Redesigning a two-helix minibinder against an SseB domain

A tryptophan on one of the target's strands presents its large, flat ring at this site, with a proline-bearing loop to one side and a histidine and several glutamates to the other. The target is an SseB protein N-terminal domain-containing protein from Gemmatimonadota, possibly just one domain of it. All structures and outcomes here are computed, not measured.

Target: MLVTRHLSEHSLRGDRAQQLLRFLLEHGADEFSITVMSLLDTPAPFADAFEDELAPYERPVAARRVVTTVETVDVKRPVRLWTFSEASLARLLSFVDTGLLHWPAGPDGWLEDLAIYRHGDLVLGLLSHEREGVLRLTPQEHVDVAALDIPSEPTSTWLDD

Starting binder, 63 residues: MEKRLIYQYEYFLRIYFMIIESAESNPEEKEKYEKALKKLFEIFKKRVANRDKRFENLLRISQ

Backbone model:
């Protein structure tokens, strides 16, 4: 059973973010989704570079599926998915600065709302422009994450139990 | 003003000013950046209108 806890910006930056991503990878996370934004039609150098460099890891269009994202509440549609692995994570991190919430400045592109999945279950979901996210793990995994000095908060105070 | 709204506003302004700077540096491409501004405003309006809904999605994931 997965339990949801809330992550603030503090846990989504720097070494904490890196350790969190490593933890998820080591615990079976296997796919991610991210929104690639651009205000320019073409060329959009940042967005184009991301598309090109992550292309080897992108799942085929036929393998896209309906998954939980912050954008799919009212409209259930397949989303883009990438394999989450040592290699794809290394490429993704070359496009984000020191944290999972970094917003590249400019009309030529940026990345938003990273979501990480483990066998179809959302384990990490970010809302980039509000600088927060959710972490969905087993109770023991939450204990293990806390032991890595990655704080989280229970959601019970703002959720209907 | 709620913290989340402040973050959305900072996000919008950061991109807005960078579009203005790009347009000033490339006056021959004025129409390109005017289109980018229109797209930015549409995104911002949508994000503000759906703000509570996107946060509720994060909360509902815990269920």
């Amino acid at each position: 059973m997965l339990v949801t806890r809330h992550l603030s910006e503090h846990s989504l930056r720097g070494d904490r973010a890196q350790q969190l991503l490593r933890f998820l990878l080591e615990h079976g996370a296997d796919e991610f989704s991210i929104t690639v934004m651009s205000l320019l039609d073409t060329p959009a150098p940042f967005a184009d570079a991301f598309e090109d460099e992550l292309a080897p890891y992108e799942r085929p269009v036929a393998a896209r599926r309906v998954v939980t994202t912050v954008e799919t509440v009212d409209v259930k549609r397949p989303v883009r998915l990438w394999t989450f692995s040592e290699a794809s994570l290394a490429r993704l991190l070359s496009f984000v600065d020191t944290g999972l919430l970094h917003w590249p400045a400019g009309p030529d592109g940026w990345l938003e709302d990273l979501a990480i999945y483990r066998h179809g279950d959302l384990v990490l979901g970010l809302l980039s422009h509000e600088r927060e996210g959710v972490l969905r793990l087993t109770p023991q995994e939450h204990v293990d994450v806390a032991a890595l000095d990655i704080p989280s908060e229970p959601t019970s105070t703002w959720l209907d139990d | 003003m709620e913290k989340r709204l402040i973050y959305q506003y900072e996000y919008f302004l950061r991109i807005y000013f960078m579009i203005i700077e790009s347009a000033e540096s490339n006056p021959e491409e004025k129409e390109k950046y005017e289109k980018a501004l229109k797209k930015l405003f549409e995104i911002f309006k949508k994000r503000v209108a759906n703000r509570d809904k996107r946060f509720e999605n994060l909360l509902r994931i815990s269920q």

On the binder's first helix, R4 pairs with target E130 and E132, Y11 hydrogen-bonds to target W110 and E112, and I15 rests against that tryptophan. The second helix runs past target L39 and V70. Edits always refer to the binder, and each variant is built on and compared with the incumbent, the best design so far.

The variant with I15K, I61V and Q63F comes out behind in the prediction. It has no reliable pose, so only the old contacts guide us. Binder I61 lay against target T68 and L122, while Q63 had no lasting partner. Putting a charge at position 15, against the ring of target W110, is a plausible cost.

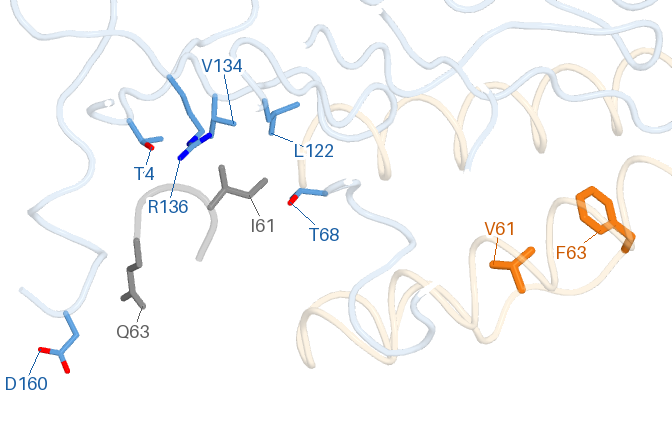
I61V and Q63F overlaid on the earlier pose near target T4, T68 and L122, with old side chains gray, new ones orange and target residues blue. Dashes in these pictures mark polar contacts in a single prediction; a bond that most other predictions lack is treated as absent in the text.

Y11W, R14L, K32G and L59D leave predicted binding about unchanged, so the incumbent stays. Binder W11 leans on target W110 but lacks the tyrosine's hydrogen bonds, and D59 leaves target L159. Positions 14 and 32 end up contributing little. The contacts do not explain why these losses are tolerated.

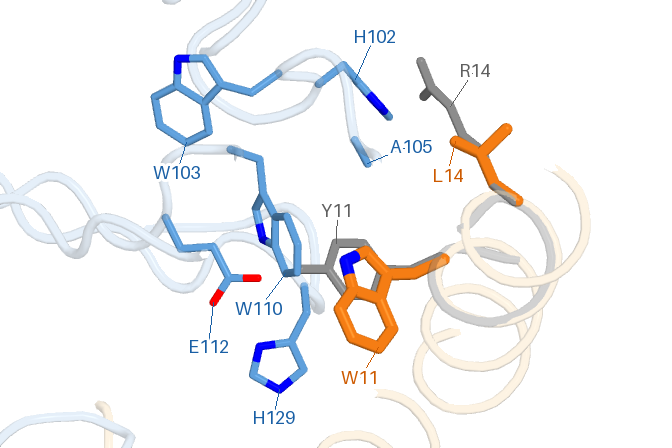
Y11W and R14L near target W103, W110 and E112.

R4K, Q8Y, R54H and L58Y also rank level with the incumbent and are not kept. In a shifted pose, binder K4 preserves the salt bridges to target E130 and E132, and Y8 lies against target H129. Binder H54 gives up the arginine's salt bridges and Y58 disengages, perhaps offset by a new bridge from binder R51 to target E130.

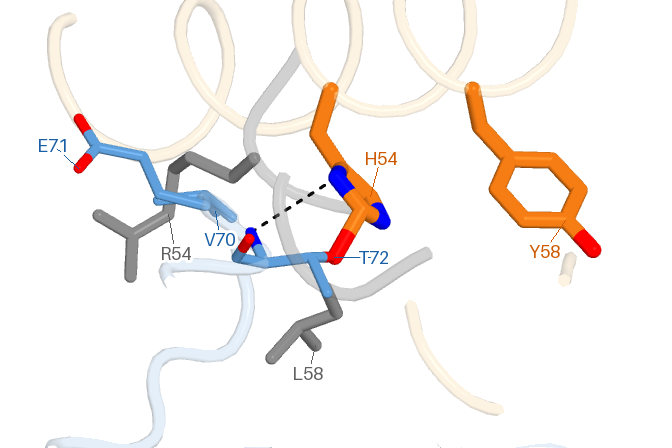
R54H and L58Y near target V70 and E71, with the old binder overlaid on the new pose.

With R4M, Y11Q, I43F and R47L, the modelled interaction gets weaker, and no dependable pose emerges. Binder R4 and R47 paired with target glutamates, the latter with E112. Neutral side chains cannot form those salt bridges, a likely cost alongside the loss of the Y11 ring.

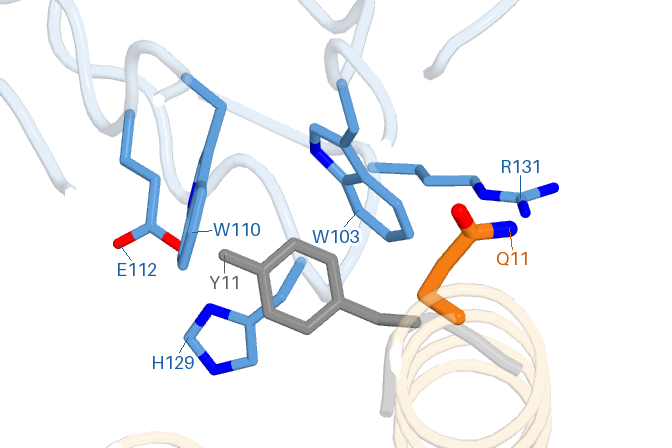
Y11Q overlaid on the earlier pose near target W110, E112 and H129.

Y7Q, E10A, A36V and I43V rank lower, again without a settled pose. Binder Y7 and E10 both engaged target R131, by ring contact and salt bridge respectively, so that grip may suffer. Valine might also crowd target L39, which binder A36 touched.

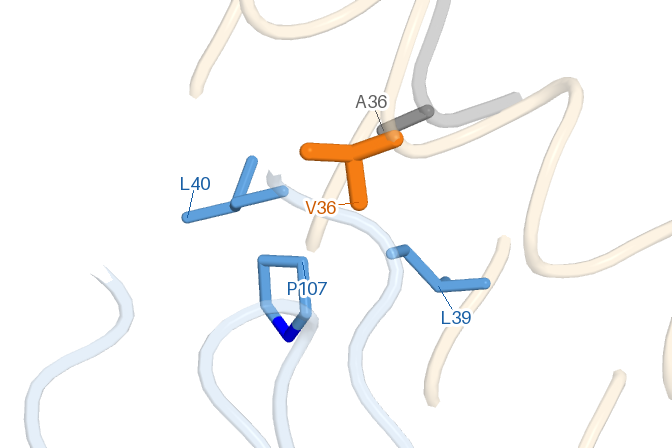
A36V overlaid on the earlier pose near target L39 and L40.

The combination R47Y, R51K, L58V and L59V is computed to be unfavorable. Its placement is uncertain, but tyrosine cannot replace the charge pairing of binder R47 with target E112. The valines also shorten side chains that reached target L127, V134 and L159.

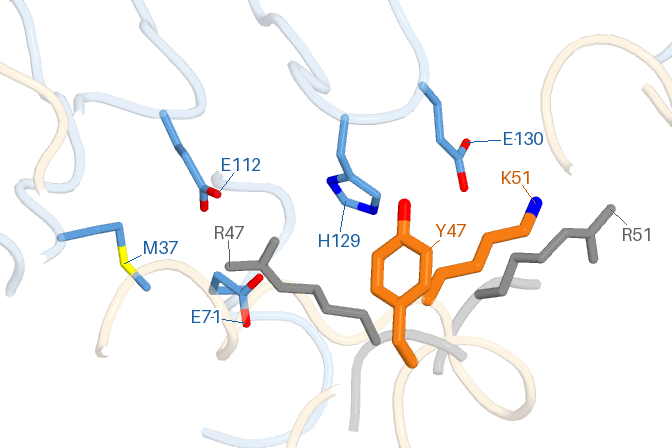
R47Y and R51K overlaid on the earlier pose near target E112 and H129.

Predicted binding is weaker with Y7F, I43A and R54E, and the pose is unresolved. Binder R54 paired with target E71 and D113. Neutral histidine was tolerated there in another combination, but glutamate would face like charges, making repulsion a reasonable suspect.

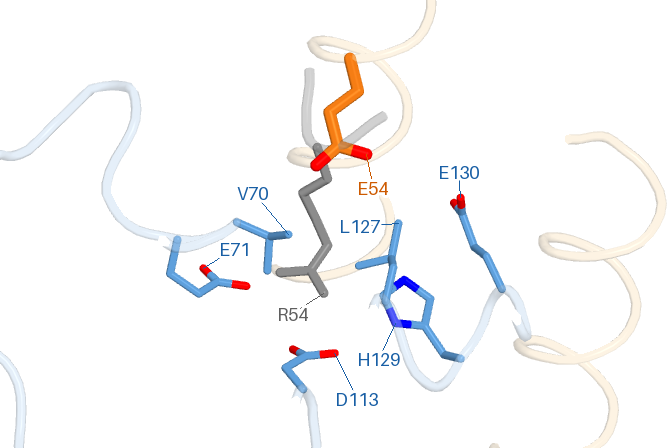
R54E overlaid on the earlier pose near target E71 and D113.

Q8I, N57K and I61L come out far ahead in the prediction, and all enter the new incumbent. Binder I8 trades a hydrogen bond to target E130 for purely nonpolar contact there and at H129. Binder K57 keeps only target V73, while L61 still meets target T68 and L122. Elsewhere, binder Y11 gains target S128, binder S22 reaches target P107, and binder R47 hydrogen-bonds to target H129. Better seating around the histidine may explain the gain, though no single edit can claim it.

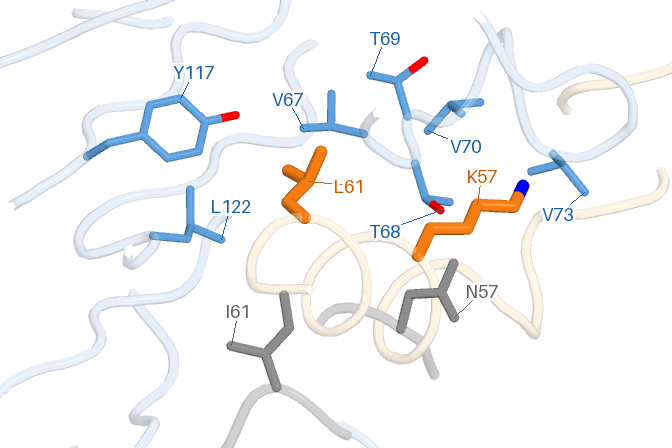
I61L and N57K near target T68, V73 and L122, with the old binder overlaid on the new pose.

S22A, K39R, R51A and D52G strengthen the modelled interaction and are carried forward. Local contacts hardly change: binder A22 still touches target P107, R39 still hydrogen-bonds to the backbone of target S38, and positions 51 and 52 remain marginal. The pose shifts, however. Binder I43 reaches target W110, N50 meets target T69, and R54 now pairs with target E130 and E132, while the binder's tail loosens. The benefit probably comes from this rearrangement.

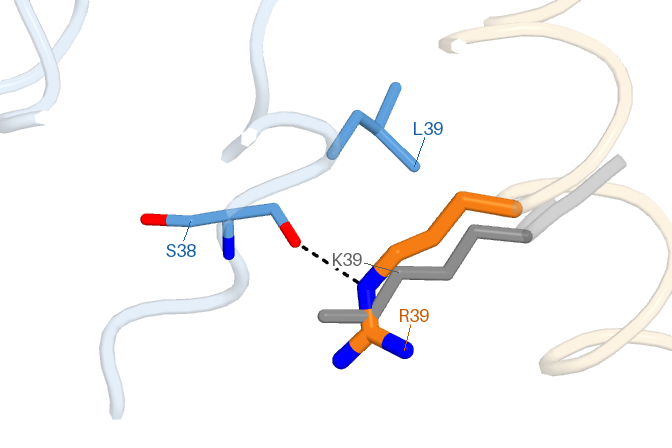
K39R beside target S38 and L39.

K3R, Y11L and R54Y rank far lower. Position 3 stays out of contact. As the pose moves, binder L11 touches target W110 without hydrogen-bonding, and Y54 loses the arginine's salt bridges. Polar anchoring thus disappears from both helices, a likely cause.

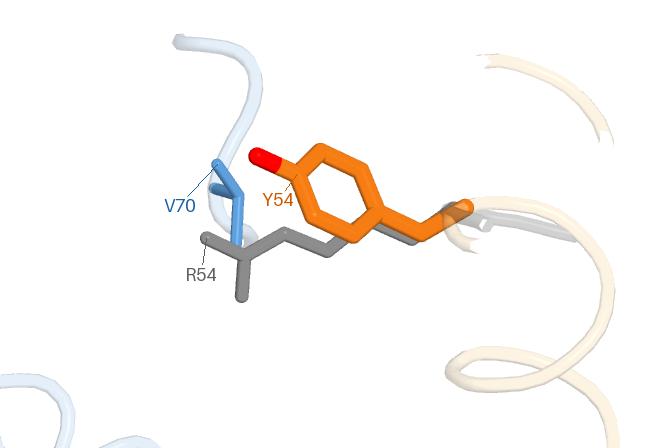
R54Y near target V70, with the old binder overlaid on the new pose.

Y7F, F12M, Y33K and R54A are computed to be strongly unfavorable. Binder F7 retains target R131, but M12 leaves target W110, K33 leaves target P107, and A54 cannot bridge to the glutamates. Lost ring contacts and lost charge may both matter.

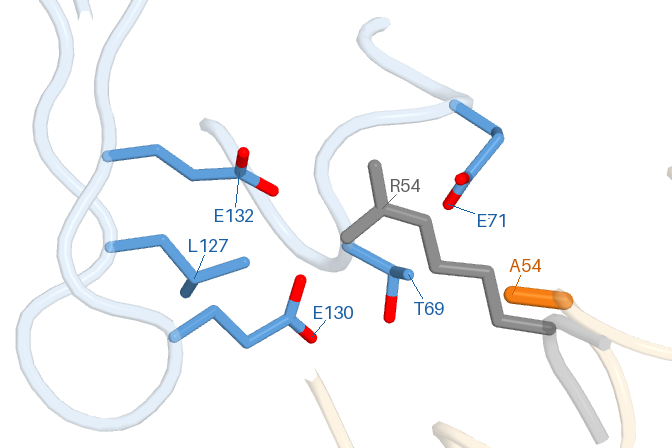
R54A near target T69, E130 and E132.

With R4L, I19A, K53E and L59I, predicted binding is much weaker and no trustworthy pose remains. Leucine cannot pair with target E130 and E132 as binder R4 did, and alanine offers target P107 less surface. Binder K53 lay against target V70, so its charge reversal lands near an acidic stretch; position 59 was already free.

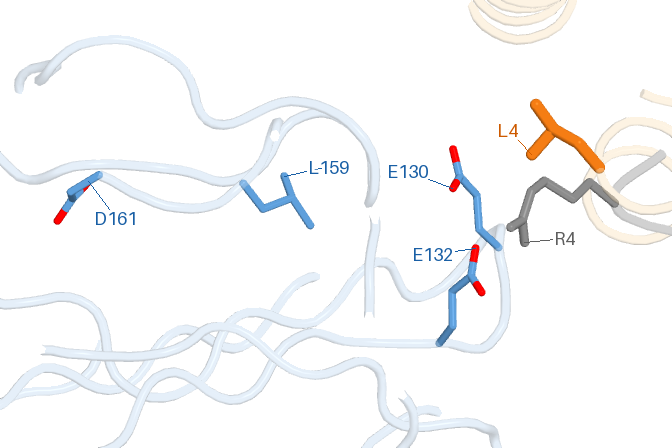
R4L near target E130 and E132.

Y11K, M18L and R39K fall far behind in the prediction. Binder K39 keeps the arginine's contacts, and K11 even gains a salt bridge to target E112. Yet the hydrogen bond to target W110 goes, binder F12 leaves that ring, and L18 misses target P107. A new charge pair apparently does not make up for the poorer fit.

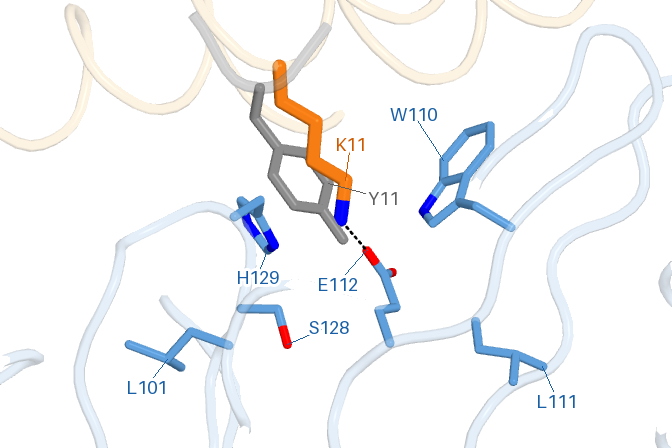
Y11K near target W110, E112 and H129.

The modelled interaction weakens sharply with R4H, I19F and Y33E. Binder H4 offers a hydrogen bond to target E130 in place of salt bridges. Binder F19 stays on target P107, but E33 and A22 lose it, and Y11 and F12 no longer nestle against target W110. The damage seems spread across charged and nonpolar patches.

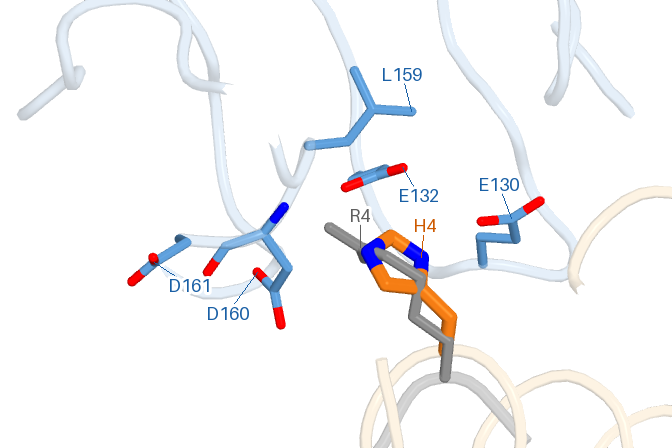
R4H near target E130 and E132.

Y7W, Y11W, Y33W and R39H rank much lower. Binder W7 and W33 add contacts with target E130 and L40 respectively, and H39 moves its backbone hydrogen bond to target L39. Binder W11 lacks the tyrosine's hydrogen bonds, but that edit appeared in an earlier tie. The combined bulk may be the trouble, since the pose shifts and binder F12 and L40 leave target W110.

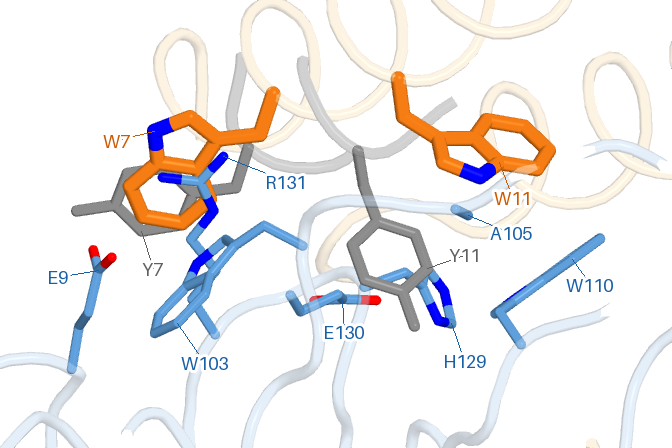
Y11W and Y7W near target W110, H129 and R131.

E10F, M18I, R39V and N50A weaken predicted binding greatly. Binder F10 cannot form the salt bridge to target R131, and V39 cannot hydrogen-bond to target S38. Binder I18 misses target P107, and A50 only grazes target V70. These positions seem to need polarity or reach that the replacements lack.

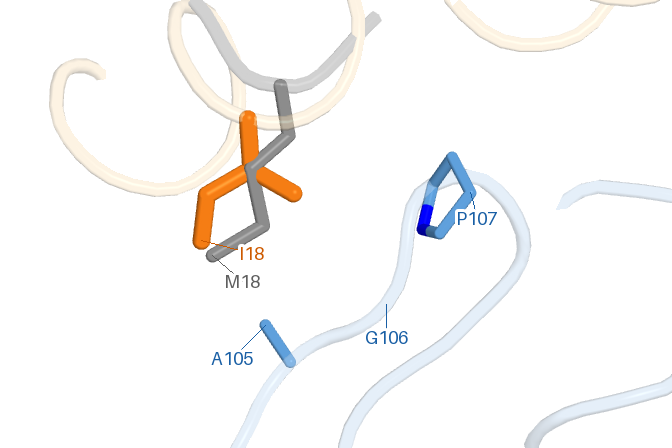
M18I beside target A105, G106 and P107.

K32I, L40H, I43V and L58A come out far behind in the prediction. Binder I32 keeps target L40, and position 58 had little to lose. Binder H40 gains a hydrogen bond to the backbone of target L39 but leaves W110, while the shorter V43 loses target M37 and W110. The pose shifts, suggesting that nonpolar cover on the tryptophan helps seat the binder.

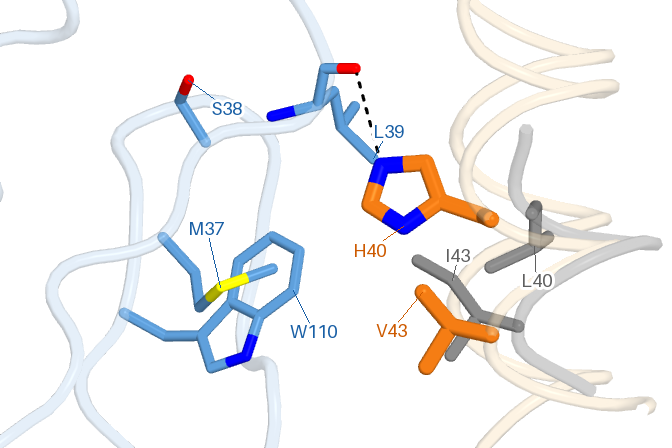
L40H and I43V near target M37, L39 and W110, with the old binder overlaid on the new pose.

F12R, Y33W, L59R and L61Y are computed to be highly unfavorable. Positions 59 and 61 remain unengaged, and binder W33 adds target L40 to its P107 contact. But binder R12 abandons target W110, as do binder L40 and I43, which probably outweighs the additions.

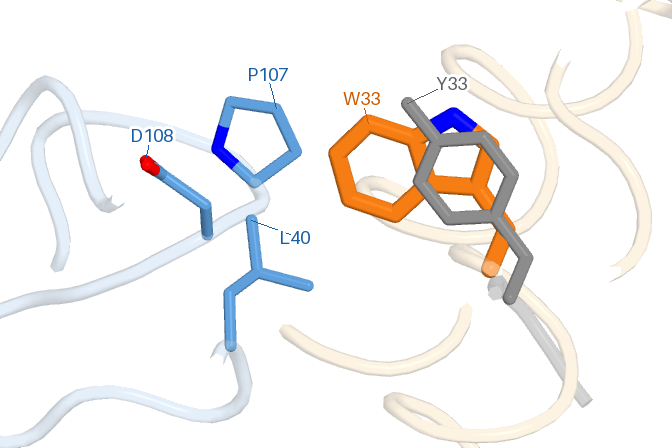
Y33W beside target L40 and P107.

Y11V, L40I, A51V and K57I rank far below the incumbent. In an altered pose, binder V11 has no lasting contact, and I40 keeps target L39 but loses W110. Peripheral touches from binder V51 and I57, at target E130 and V73, appear poor compensation.

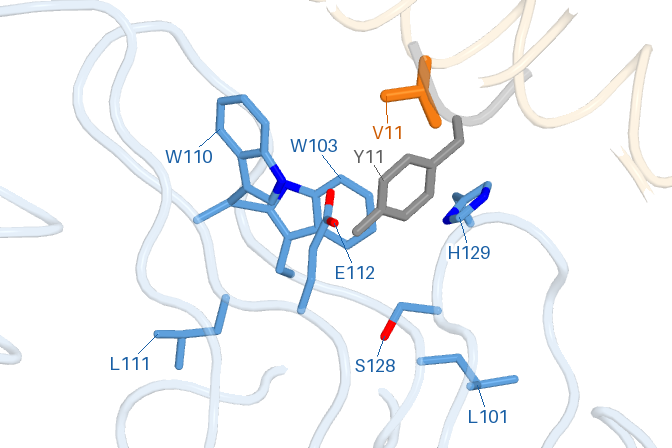
Y11V near target W110, E112 and H129.

The best design overall carries Q8I, S22A, K39R, R51A, D52G, N57K and I61L. It ranks far above the start, with a confidently predicted interface.

Final binder: MEKRLIYIYEYFLRIYFMIIEAAESNPEEKEKYEKALKRLFEIFKKRVANAGKRFEKLLRLSQ

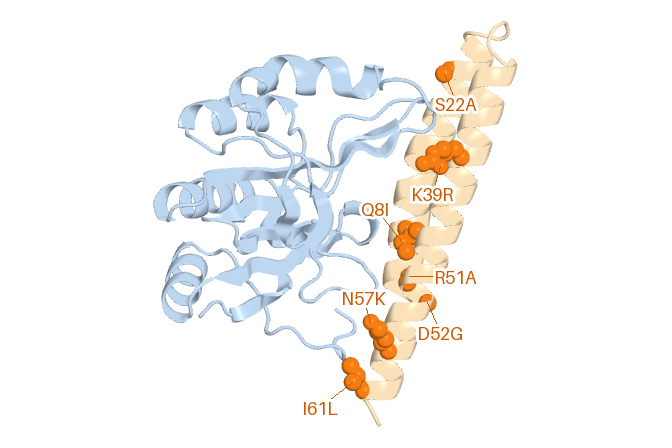
The final complex, with the target pale blue, the binder pale orange and side chains changed from the start as orange spheres.

Because edits came in groups, preferences at single positions are inferences. The predictions favor a nonpolar enclosure of target W110 by binder F12, I15, L40 and I43, with Y11 adding hydrogen bonds to target W110 and E112. They favor covering target P107 with binder M18, I19, A22 and Y33, and placing binder I8 against target H129.

Around this core, they favor positive side chains at binder positions 4 and 54 for target E130 and E132, and at 47 for target E112. An acid at position 10 suits target R131, and a long hydrogen-bond donor at 39 suits the backbone of target S38. They disfavor charged or undersized side chains around the tryptophan, several bulky replacements at once, and acids facing the target's acidic patches.